Designing a minibinder against Toxin

The target is Toxin, with the sequence: MKKKIVWDEAKNQLLKEQRGICFEEILQVIEEGGILNIYKHPNTEKYPNQKMVEVLFNKYVWVIPFVENEDEIFFKTAFPSRKAMKKIKE

The starting binder is: MKTIQELIEILKRMLKNGEFSEDESTLSTIRSLQRKLKRKYPKYGKDFNALVDAWKQAVKFKDEGSRDFAQIMIFDFLKELDEFLKSQ

Co-folded model of the target and the binder:
């Protein structure tokens, strides 16, 4: 059973304008099986329900913070990861 | 006038001590490092700017989890930059 993926459209528009990526493109990469890594937020005490998904898009690795409940996955933002880029070039 | 290495240490200390915020002290230090990286190491400058922008957006939208994660990424970037400078 797949959970519904949702996001804040105002933030999606800012991502499009400022970083050249949007949540629709991220979702498409994920649906094509392009997940590089999934992990919990490093501060699990403060953010026990926040996770990160890494995807390769446009020759760069993007990290997408998300929260998840029983029914939904909520994408919060997307930012490029130099650390994850170095890891895939290893 | 502060060197790139001094700016790195100031920012790493702010991040470690929970003092990295949108106050003028933090923002001024960020801008100084941005200017110096743009001149001397522009590829690192672009990467730093992208992290700072992500952090600023997380703050603007009151997204504390993404803000704190961006700060972790900035700290990791500063460590990598420091290692690069030692290798020169």
């Amino acid at each position: 059973m797949k959970k519904k993926i949702v996001w804040d459209e105002a933030k999606n528009q800012l991502l499009k304008e400022q970083r050249g990526i949007c949540f629709e493109e991220i979702l498409q990469v994920i649906e094509e099986g392009g997940i590089l890594n999934i992990y919990k937020h490093p501060n699990t005490e403060k953010y026990p329900n926040q996770k990160m998904v890494e995807v390769l898009f446009n020759k760069y690795v993007w990290v997408i913070p998300f929260v998840e409940n029983e029914d939904e996955i909520f994408f919060k933002t997307a930012f490029p990861s130099r650390k994850a880029m170095k890891k895939i070039k290893e | 006038m502060k060197t790139i290495q001094e700016l790195i240490e100031i920012l790493k200390r702010m991040l470690k001590n929970g003092e990295f915020s949108e106050d003028e002290s933090t923002l001024s230090t960020i801008r100084s490092l941005q200017r110096k990286l743009k001149r001397k190491y522009p590829k690192y400058g672009k990467d730093f700017n992208a992290l700072v922008d992500a952090w600023k957006q997380a703050v603007k939208f009151k997204d504390e989890g993404s803000r704190d994660f961006a700060q972790i990424m900035i700290f990791d970037f500063l460590k990598e930059l420091d290692e690069f400078l030692k290798s020169q």

All structures here are computed, so every effect on binding is a prediction rather than a measurement.

Q: What happens with Y44W, which enlarges an aromatic side chain in the binder's third helix?

A: Predicted binding is about the same. Tyrosine lies against target R82, and tryptophan does likewise without finding another partner. The starting design stays in place.

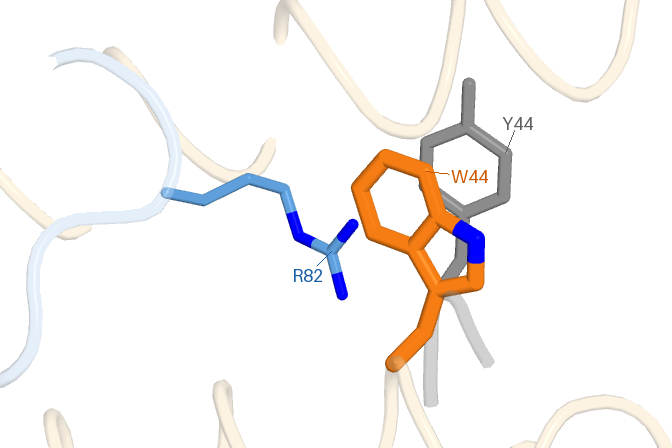
Y44W beside target R82, with the old side chain in gray, the new one in orange and the target in blue. Each close-up shows one of several predicted models, with close polar atoms joined by dashes; only those that persist from model to model count as bonds in the text.

Q: What does F69Y do by adding a hydroxyl to a ring in the binder's fourth helix?

A: The variant ranks about level with the start. Binder F69 sits in a largely hydrophobic patch formed by target Y39, P42, M52, V63 and F79. Tyrosine keeps these neighbours, touches target H41 and hydrogen-bonds to Y39. The bond may only repay the cost of taking the hydroxyl out of water. F69 stays.

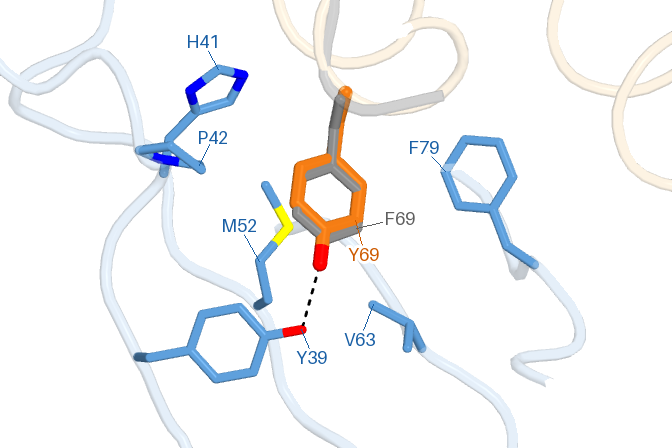
F69Y among target Y39, H41, P42, M52, V63 and F79.

Q: One turn along that helix, how does I72M fare?

A: The modelled interface is neither better nor worse. Isoleucine rests on P42 in a target loop, and the longer methionine also reaches target H41. Meanwhile, binder E80 stops leaning on target R82. The substitution is not kept.

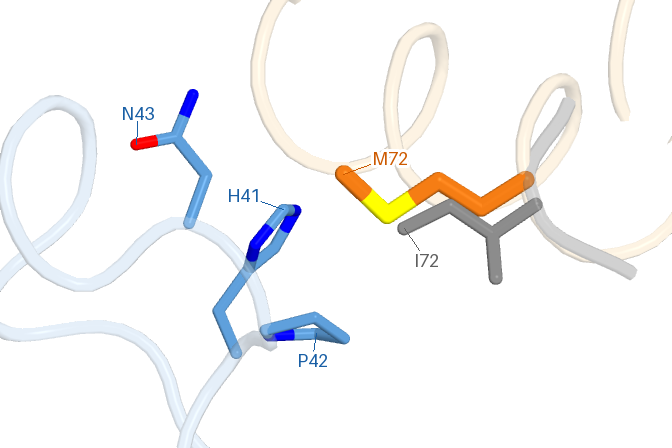
I72M near target H41, P42 and N43.

Q: What follows from S66T, which adds a methyl group early in the fourth helix?

A: It is predicted to improve binding. Serine only grazes target Q50, P65, K76, T77 and F79, whereas threonine hydrogen-bonds to Q50, perhaps because its branch holds the hydroxyl in position. Elsewhere, binder L51 meets target F79, while the binder loses its Q57 hydrogen bond to target R19, its F61 contact with target L14 and its D68 salt bridge to target K46. This variant becomes the best design so far.

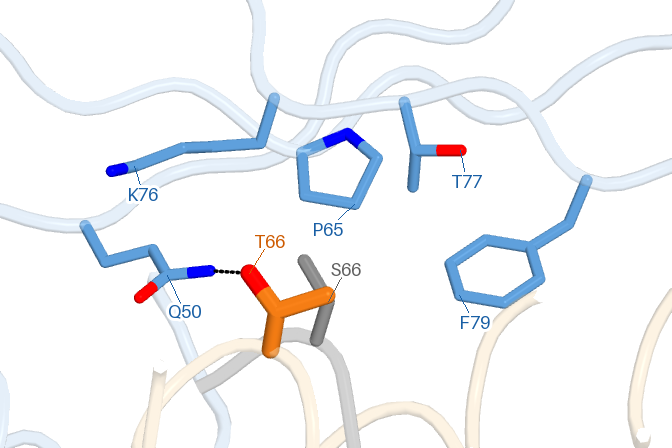
S66T with target Q50, P65, K76, T77 and F79.

Q: Next door, G65L gives a glycine position a side chain. What is the effect?

A: The variant ranks worse. The backbone of binder G65 hydrogen-bonds to target H41, a close approach that may leave little room for leucine. The model cannot place this variant reliably, so crowding remains an inference. Glycine stays.

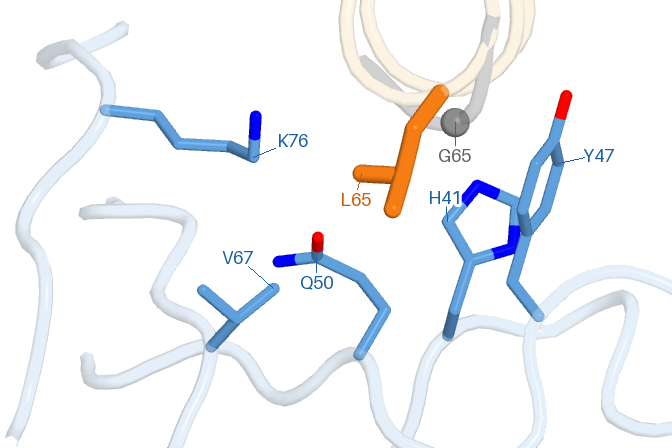
G65L near target H41, Y47, Q50, V67 and K76.

Q: How does the design respond to D76W, further down the fourth helix?

A: Predicted binding is much weaker. The aspartate only brushes target K83, and the variant has no dependable docked arrangement. So slight a contact does not explain the size of the loss, though a bulky ring may suit this positively charged area poorly. D76 is retained.

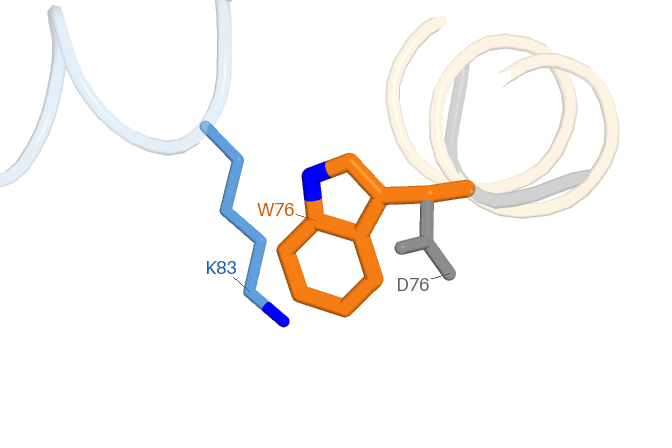
D76W laid onto the earlier design's pose, beside target K83.

Q: With T66 in place, what does Y44W do?

A: The modelled interface improves greatly. Tryptophan again replaces tyrosine against target R82, where a broad ring can favour a cation–π interaction. This time binder D47 also gains contact with target P80, and binder E83 forms a salt bridge with target K86. The same substitution was neutral earlier, so its value seems to depend on the rest of the interface. W44 is carried forward.

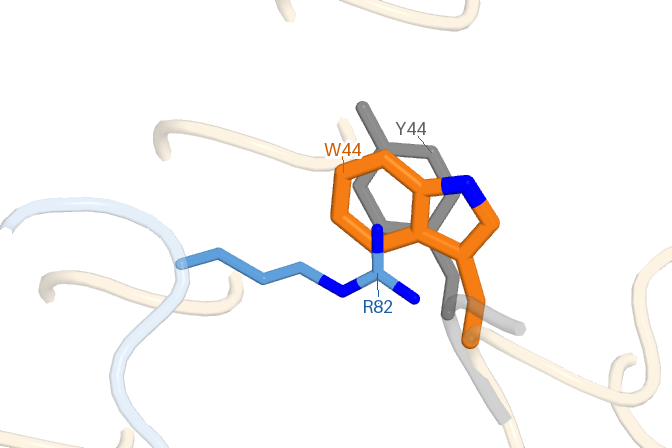
Y44W next to target R82.

Q: And F69Y, in a binder carrying both W44 and T66?

A: Predicted binding hardly changes. The hydroxyl bonds to target Y39, but the ring no longer nestles against target Y39 or V63. Binder L51 picks up target P80, and binder Q57 hydrogen-bonds to target R19. Gains and losses appear to cancel, and F69 stays.

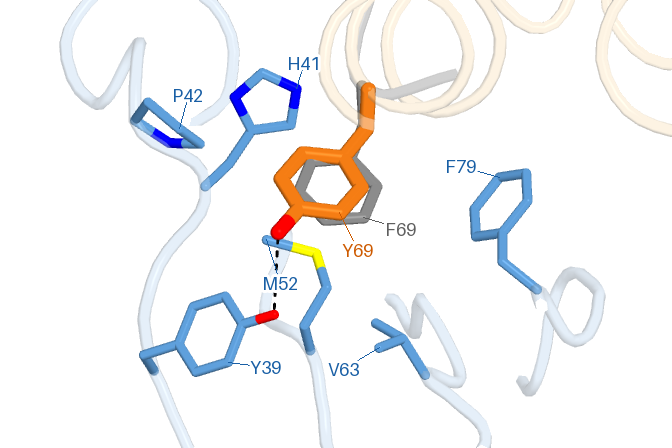
F69Y surrounded by target Y39, H41, P42, M52, V63 and F79.

Q: What comes of E80A, which removes a charge late in the fourth helix?

A: The variant is far less likely to bind, by the model. Glutamate forms a salt bridge with target K86, while alanine holds no lasting contact. A new hydrogen bond from binder Q57 to target Q18 does not compensate. The target helix bearing R82, K83 and K86 probably needs an acidic partner here, and E80 is kept.

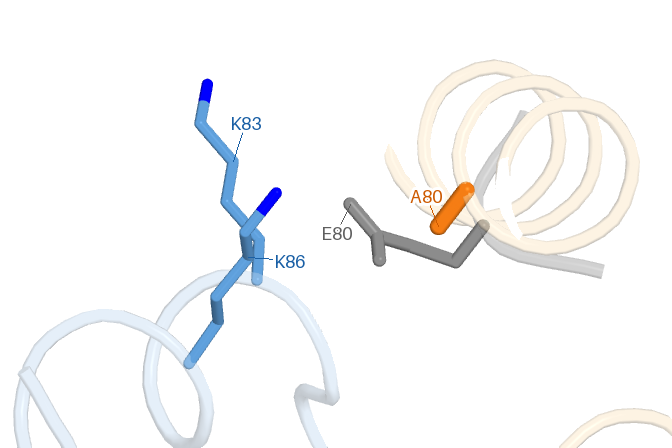
E80A opposite target K83 and K86.

Q: What comes of M73A, which shortens a side chain in the middle of that helix?

A: Predicted binding is stronger. Methionine touches target F79 and S81, and alanine keeps only F79. Binder T66 gains contact with target P65, while binder A54 and A70 lose theirs with target F79. The contacts offer no clear explanation, but a smaller residue may let the helix settle more comfortably. A73 joins the best design so far.

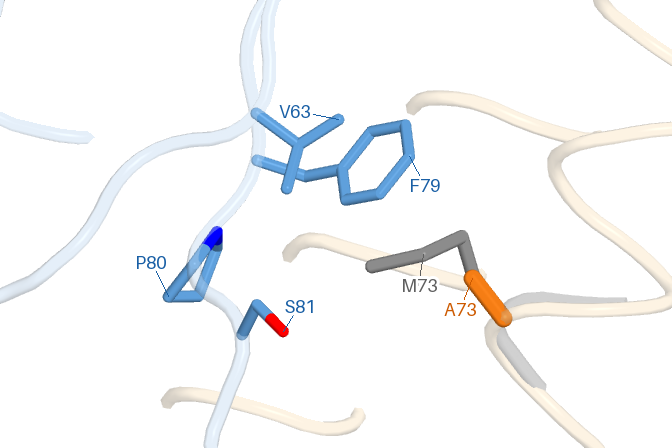
M73A with target V63, F79, P80 and S81.

Q: Back in the third helix, how does W44F compare?

A: It is predicted to impair binding. Phenylalanine still lies against target R82, and the binder even adds contacts, from D47 to target R82 and from Q57 to target L14 and R19. The larger, more electron-rich tryptophan ring may simply be a better partner for arginine in this setting. W44 stays.

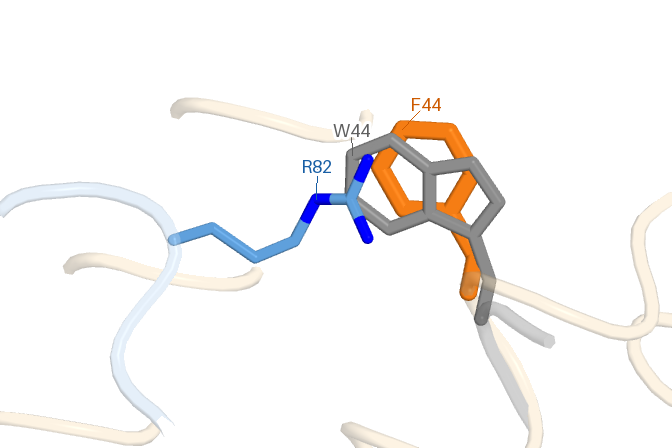
W44F beside target R82.

Q: D63L puts a hydrophobic residue in the binder loop between the third and fourth helices. What happens?

A: The modelled interface deteriorates sharply. Both side chains touch target K76, but leucine cannot complement its charge, and binder T66 loses its hydrogen bond to target Q50. These losses plausibly outweigh new contacts from binder A54 to target F79 and from binder Q57 to target L14. Aspartate remains.

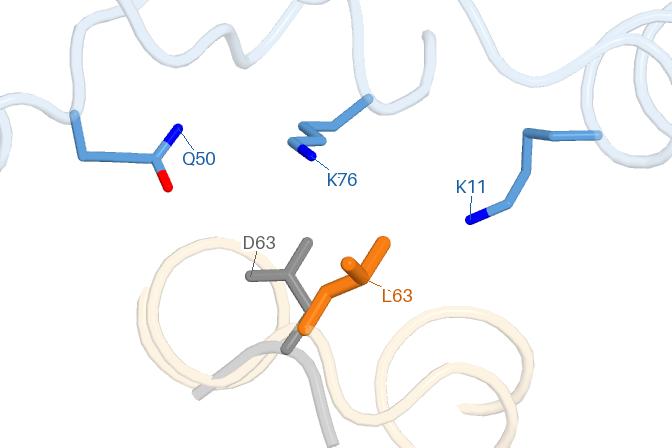
D63L near target K11, Q50 and K76.

Q: What about D53Y, in the third helix?

A: This variant ranks worse. Aspartate sits at the fringe of target Q18 and R19, while tyrosine lies against target L14 and Q18. Target R19 also gains a backbone hydrogen bond with binder K46 and a salt bridge with binder D47. These additions leave the decline unexplained, a reminder that more contact need not mean a better design. D53 stays.

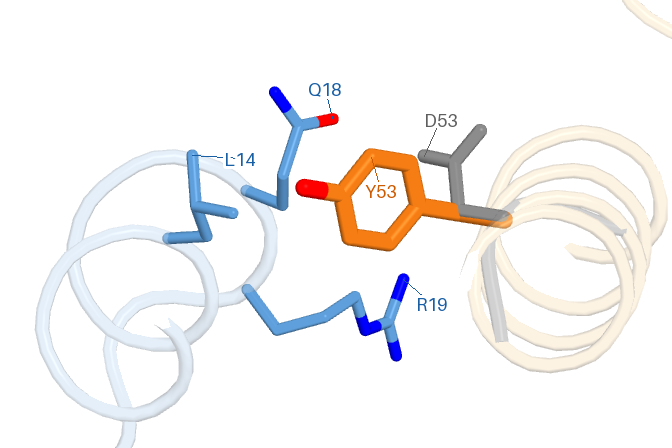
D53Y facing target L14, Q18 and R19.

Q: D68L/E80K/E83D alters three acidic residues of the fourth helix together. How does it fare?

A: Predicted binding is far weaker, and the model finds no trustworthy placement. Beforehand, binder D68 touches and hydrogen-bonds to target Y47, while binder E80 and E83 both pair with target K86. Leucine cannot make that side-chain bond, lysine reverses a charge, and aspartate shortens the reach. Any of these could contribute, and none is kept.

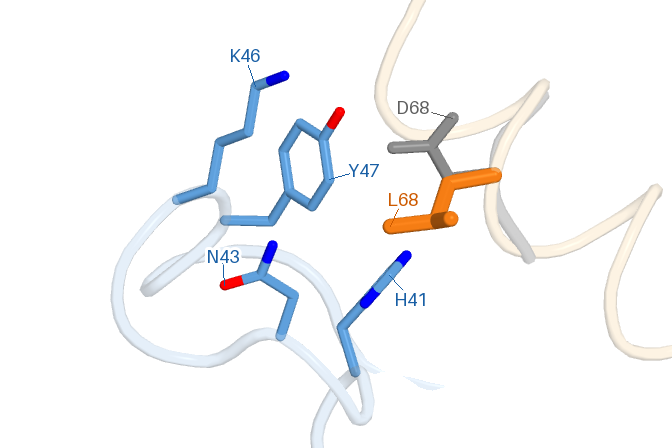
D68L laid onto the earlier design's pose, near target H41, N43, K46 and Y47.

Q: What does D47Y/A50L/G65T do by enlarging residues on the third and fourth helices?

A: It ranks far worse, with no reliable bound structure. In the best design so far, D47 hydrogen-bonds to target Y60, touches target P80 and forms a salt bridge with target R82. Binder A50 fits against target R19 and P80, and the binder backbone at G65 bonds to target H41. Crowding or lost polar pairing could be responsible, but the blame cannot be divided. All three substitutions are dropped.

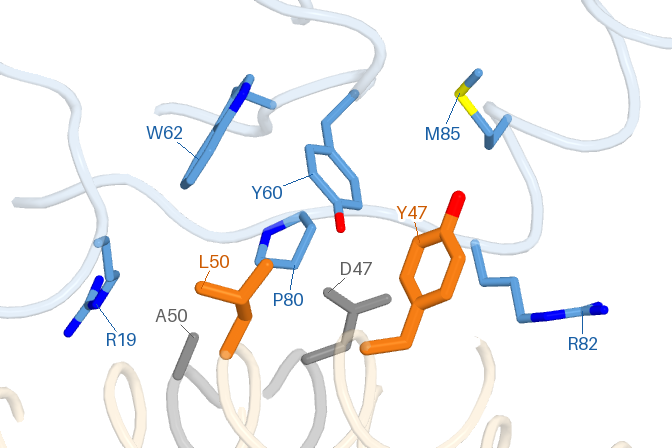
D47Y and A50L with target R19, Y60, W62, P80, R82 and M85.

Q: How does G65L behave now that W44 and A73 are present?

A: It is predicted to impair binding severely. Once more, replacing the glycine whose backbone bonds to target H41 leaves the binder's position uncertain. Seeing this in two backgrounds strengthens the inference that leucine does not fit here. G65 stays.

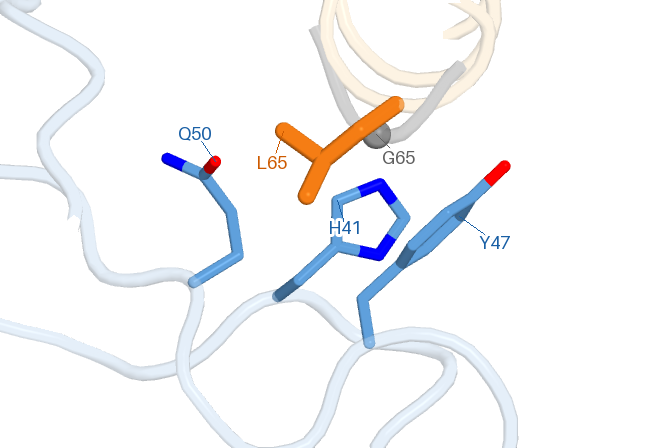
G65L beside target H41, Y47 and Q50.

Q: What is the effect of K43S/L51I/Q57E, all in the third helix?

A: The variant is more likely to bind, by the model. Binder K43 hardly reaches target R82, whereas serine hydrogen-bonds to it, with a backbone bond as well. Binder I51 keeps leucine's contact with target F79. Binder Q57 only skims target L14, Q18 and R19, but glutamate lies against target K11 and forms salt bridges with K11 and R19.

Elsewhere, binder A54 regains target F79 and binder E80 settles against target R82 and K83, while binder F61 and D63 lose touch with target K11 and K76, respectively. Better charge matching is a plausible reason for the gain, although no single substitution can be credited. All three are carried forward.

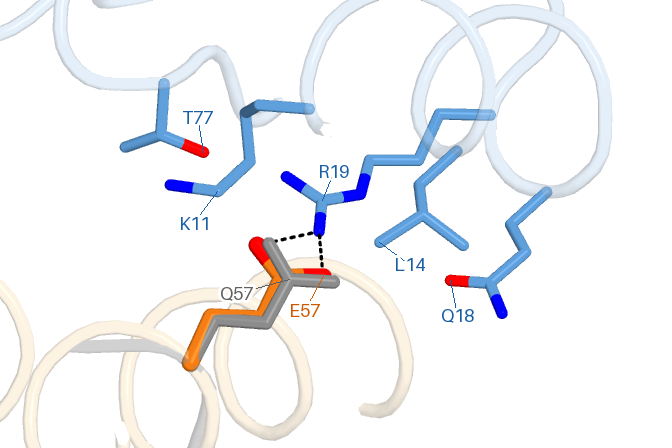
Q57E among target K11, L14, Q18, R19 and T77.

Q: What is the effect of E64W/T66Q/E80Q, all in the fourth helix?

A: The modelled interface deteriorates greatly. Binder E64 rests against target Y47 and makes a backbone hydrogen bond to it, while tryptophan scarcely meets it. Binder Q66 still bonds to target Q50, adds a backbone bond there, and trades target P65 for K76. Binder Q80 stays against target R82 and K83 but loses the salt bridge to K86.

Binder D68 and F69 gain contact with target H41, and binder R67 no longer sits near the like charge of target K46. However, binder E57 loses its salt bridge to target R19, and binder D68 its hydrogen bond to target Y47. Losing the charge at position 80 echoes E80A, but the other substitutions may matter too. None is kept.

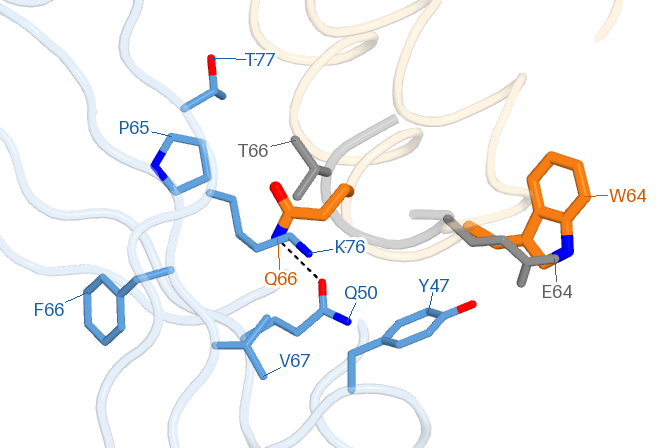
T66Q and E64W with target Y47, Q50, P65 and K76.

Q: With S43, I51 and E57 in the binder, what does F69Y do?

A: The ranking is essentially unchanged. Tyrosine hydrogen-bonds to target Y39 and keeps the ring's contacts except that with target V63. The hydroxyl again appears tolerated without adding anything, so F69 stays.

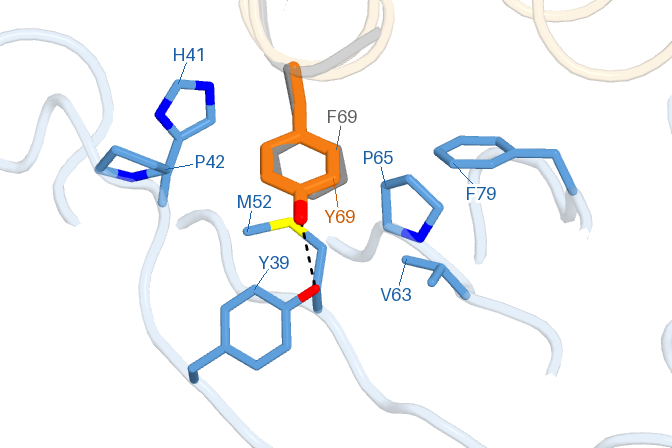
F69Y amid target Y39, H41, P42, M52, V63, P65 and F79.

The best design overall carries K43S/Y44W/L51I/Q57E/S66T/M73A. It ranks far better than the start, and its interface is predicted with confidence.

Its sequence is: MKTIQELIEILKRMLKNGEFSEDESTLSTIRSLQRKLKRKYPSWGKDFNAIVDAWKEAVKFKDEGTRDFAQIAIFDFLKELDEFLKSQ

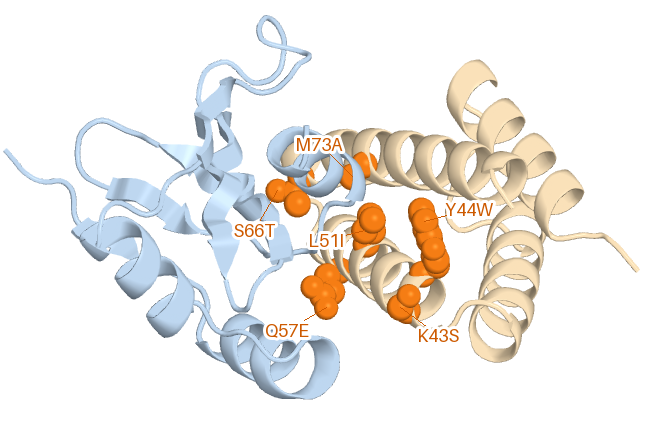
The whole final complex, with the target in pale blue, the binder in pale orange and the side chains that differ from the start as orange spheres.

What, then, does this target want? The predictions favour a hydrophobic centre on the binder's third and fourth helices, bordered by acidic and polar residues. Phenylalanine or tyrosine at binder position 69 covers the patch around target Y39, M52 and F79. Binder I51, A54 and A73 also meet target F79, with alanine preferred to methionine at 73, while isoleucine or methionine at 72 covers target P42. Threonine at binder position 66 bonds to target Q50, and once it is present, tryptophan at 44 is the favoured ring against target R82.

Around that centre, the predictions favour acids facing the target's basic residues: binder D47 by target R82, D76 by target K83, and E80 and E83 by target K86. Binder E57, facing target K11 and R19, and binder S43, bonding to target R82, are supported as part of a combined change. Binder E64 and D68 hold target Y47. The changes to avoid in the binder, by the model, are removing the charge at 80, replacing the aspartates at 53, 63 or 76 with bulky hydrophobic or aromatic residues, and adding bulk at G65, whose backbone meets target H41.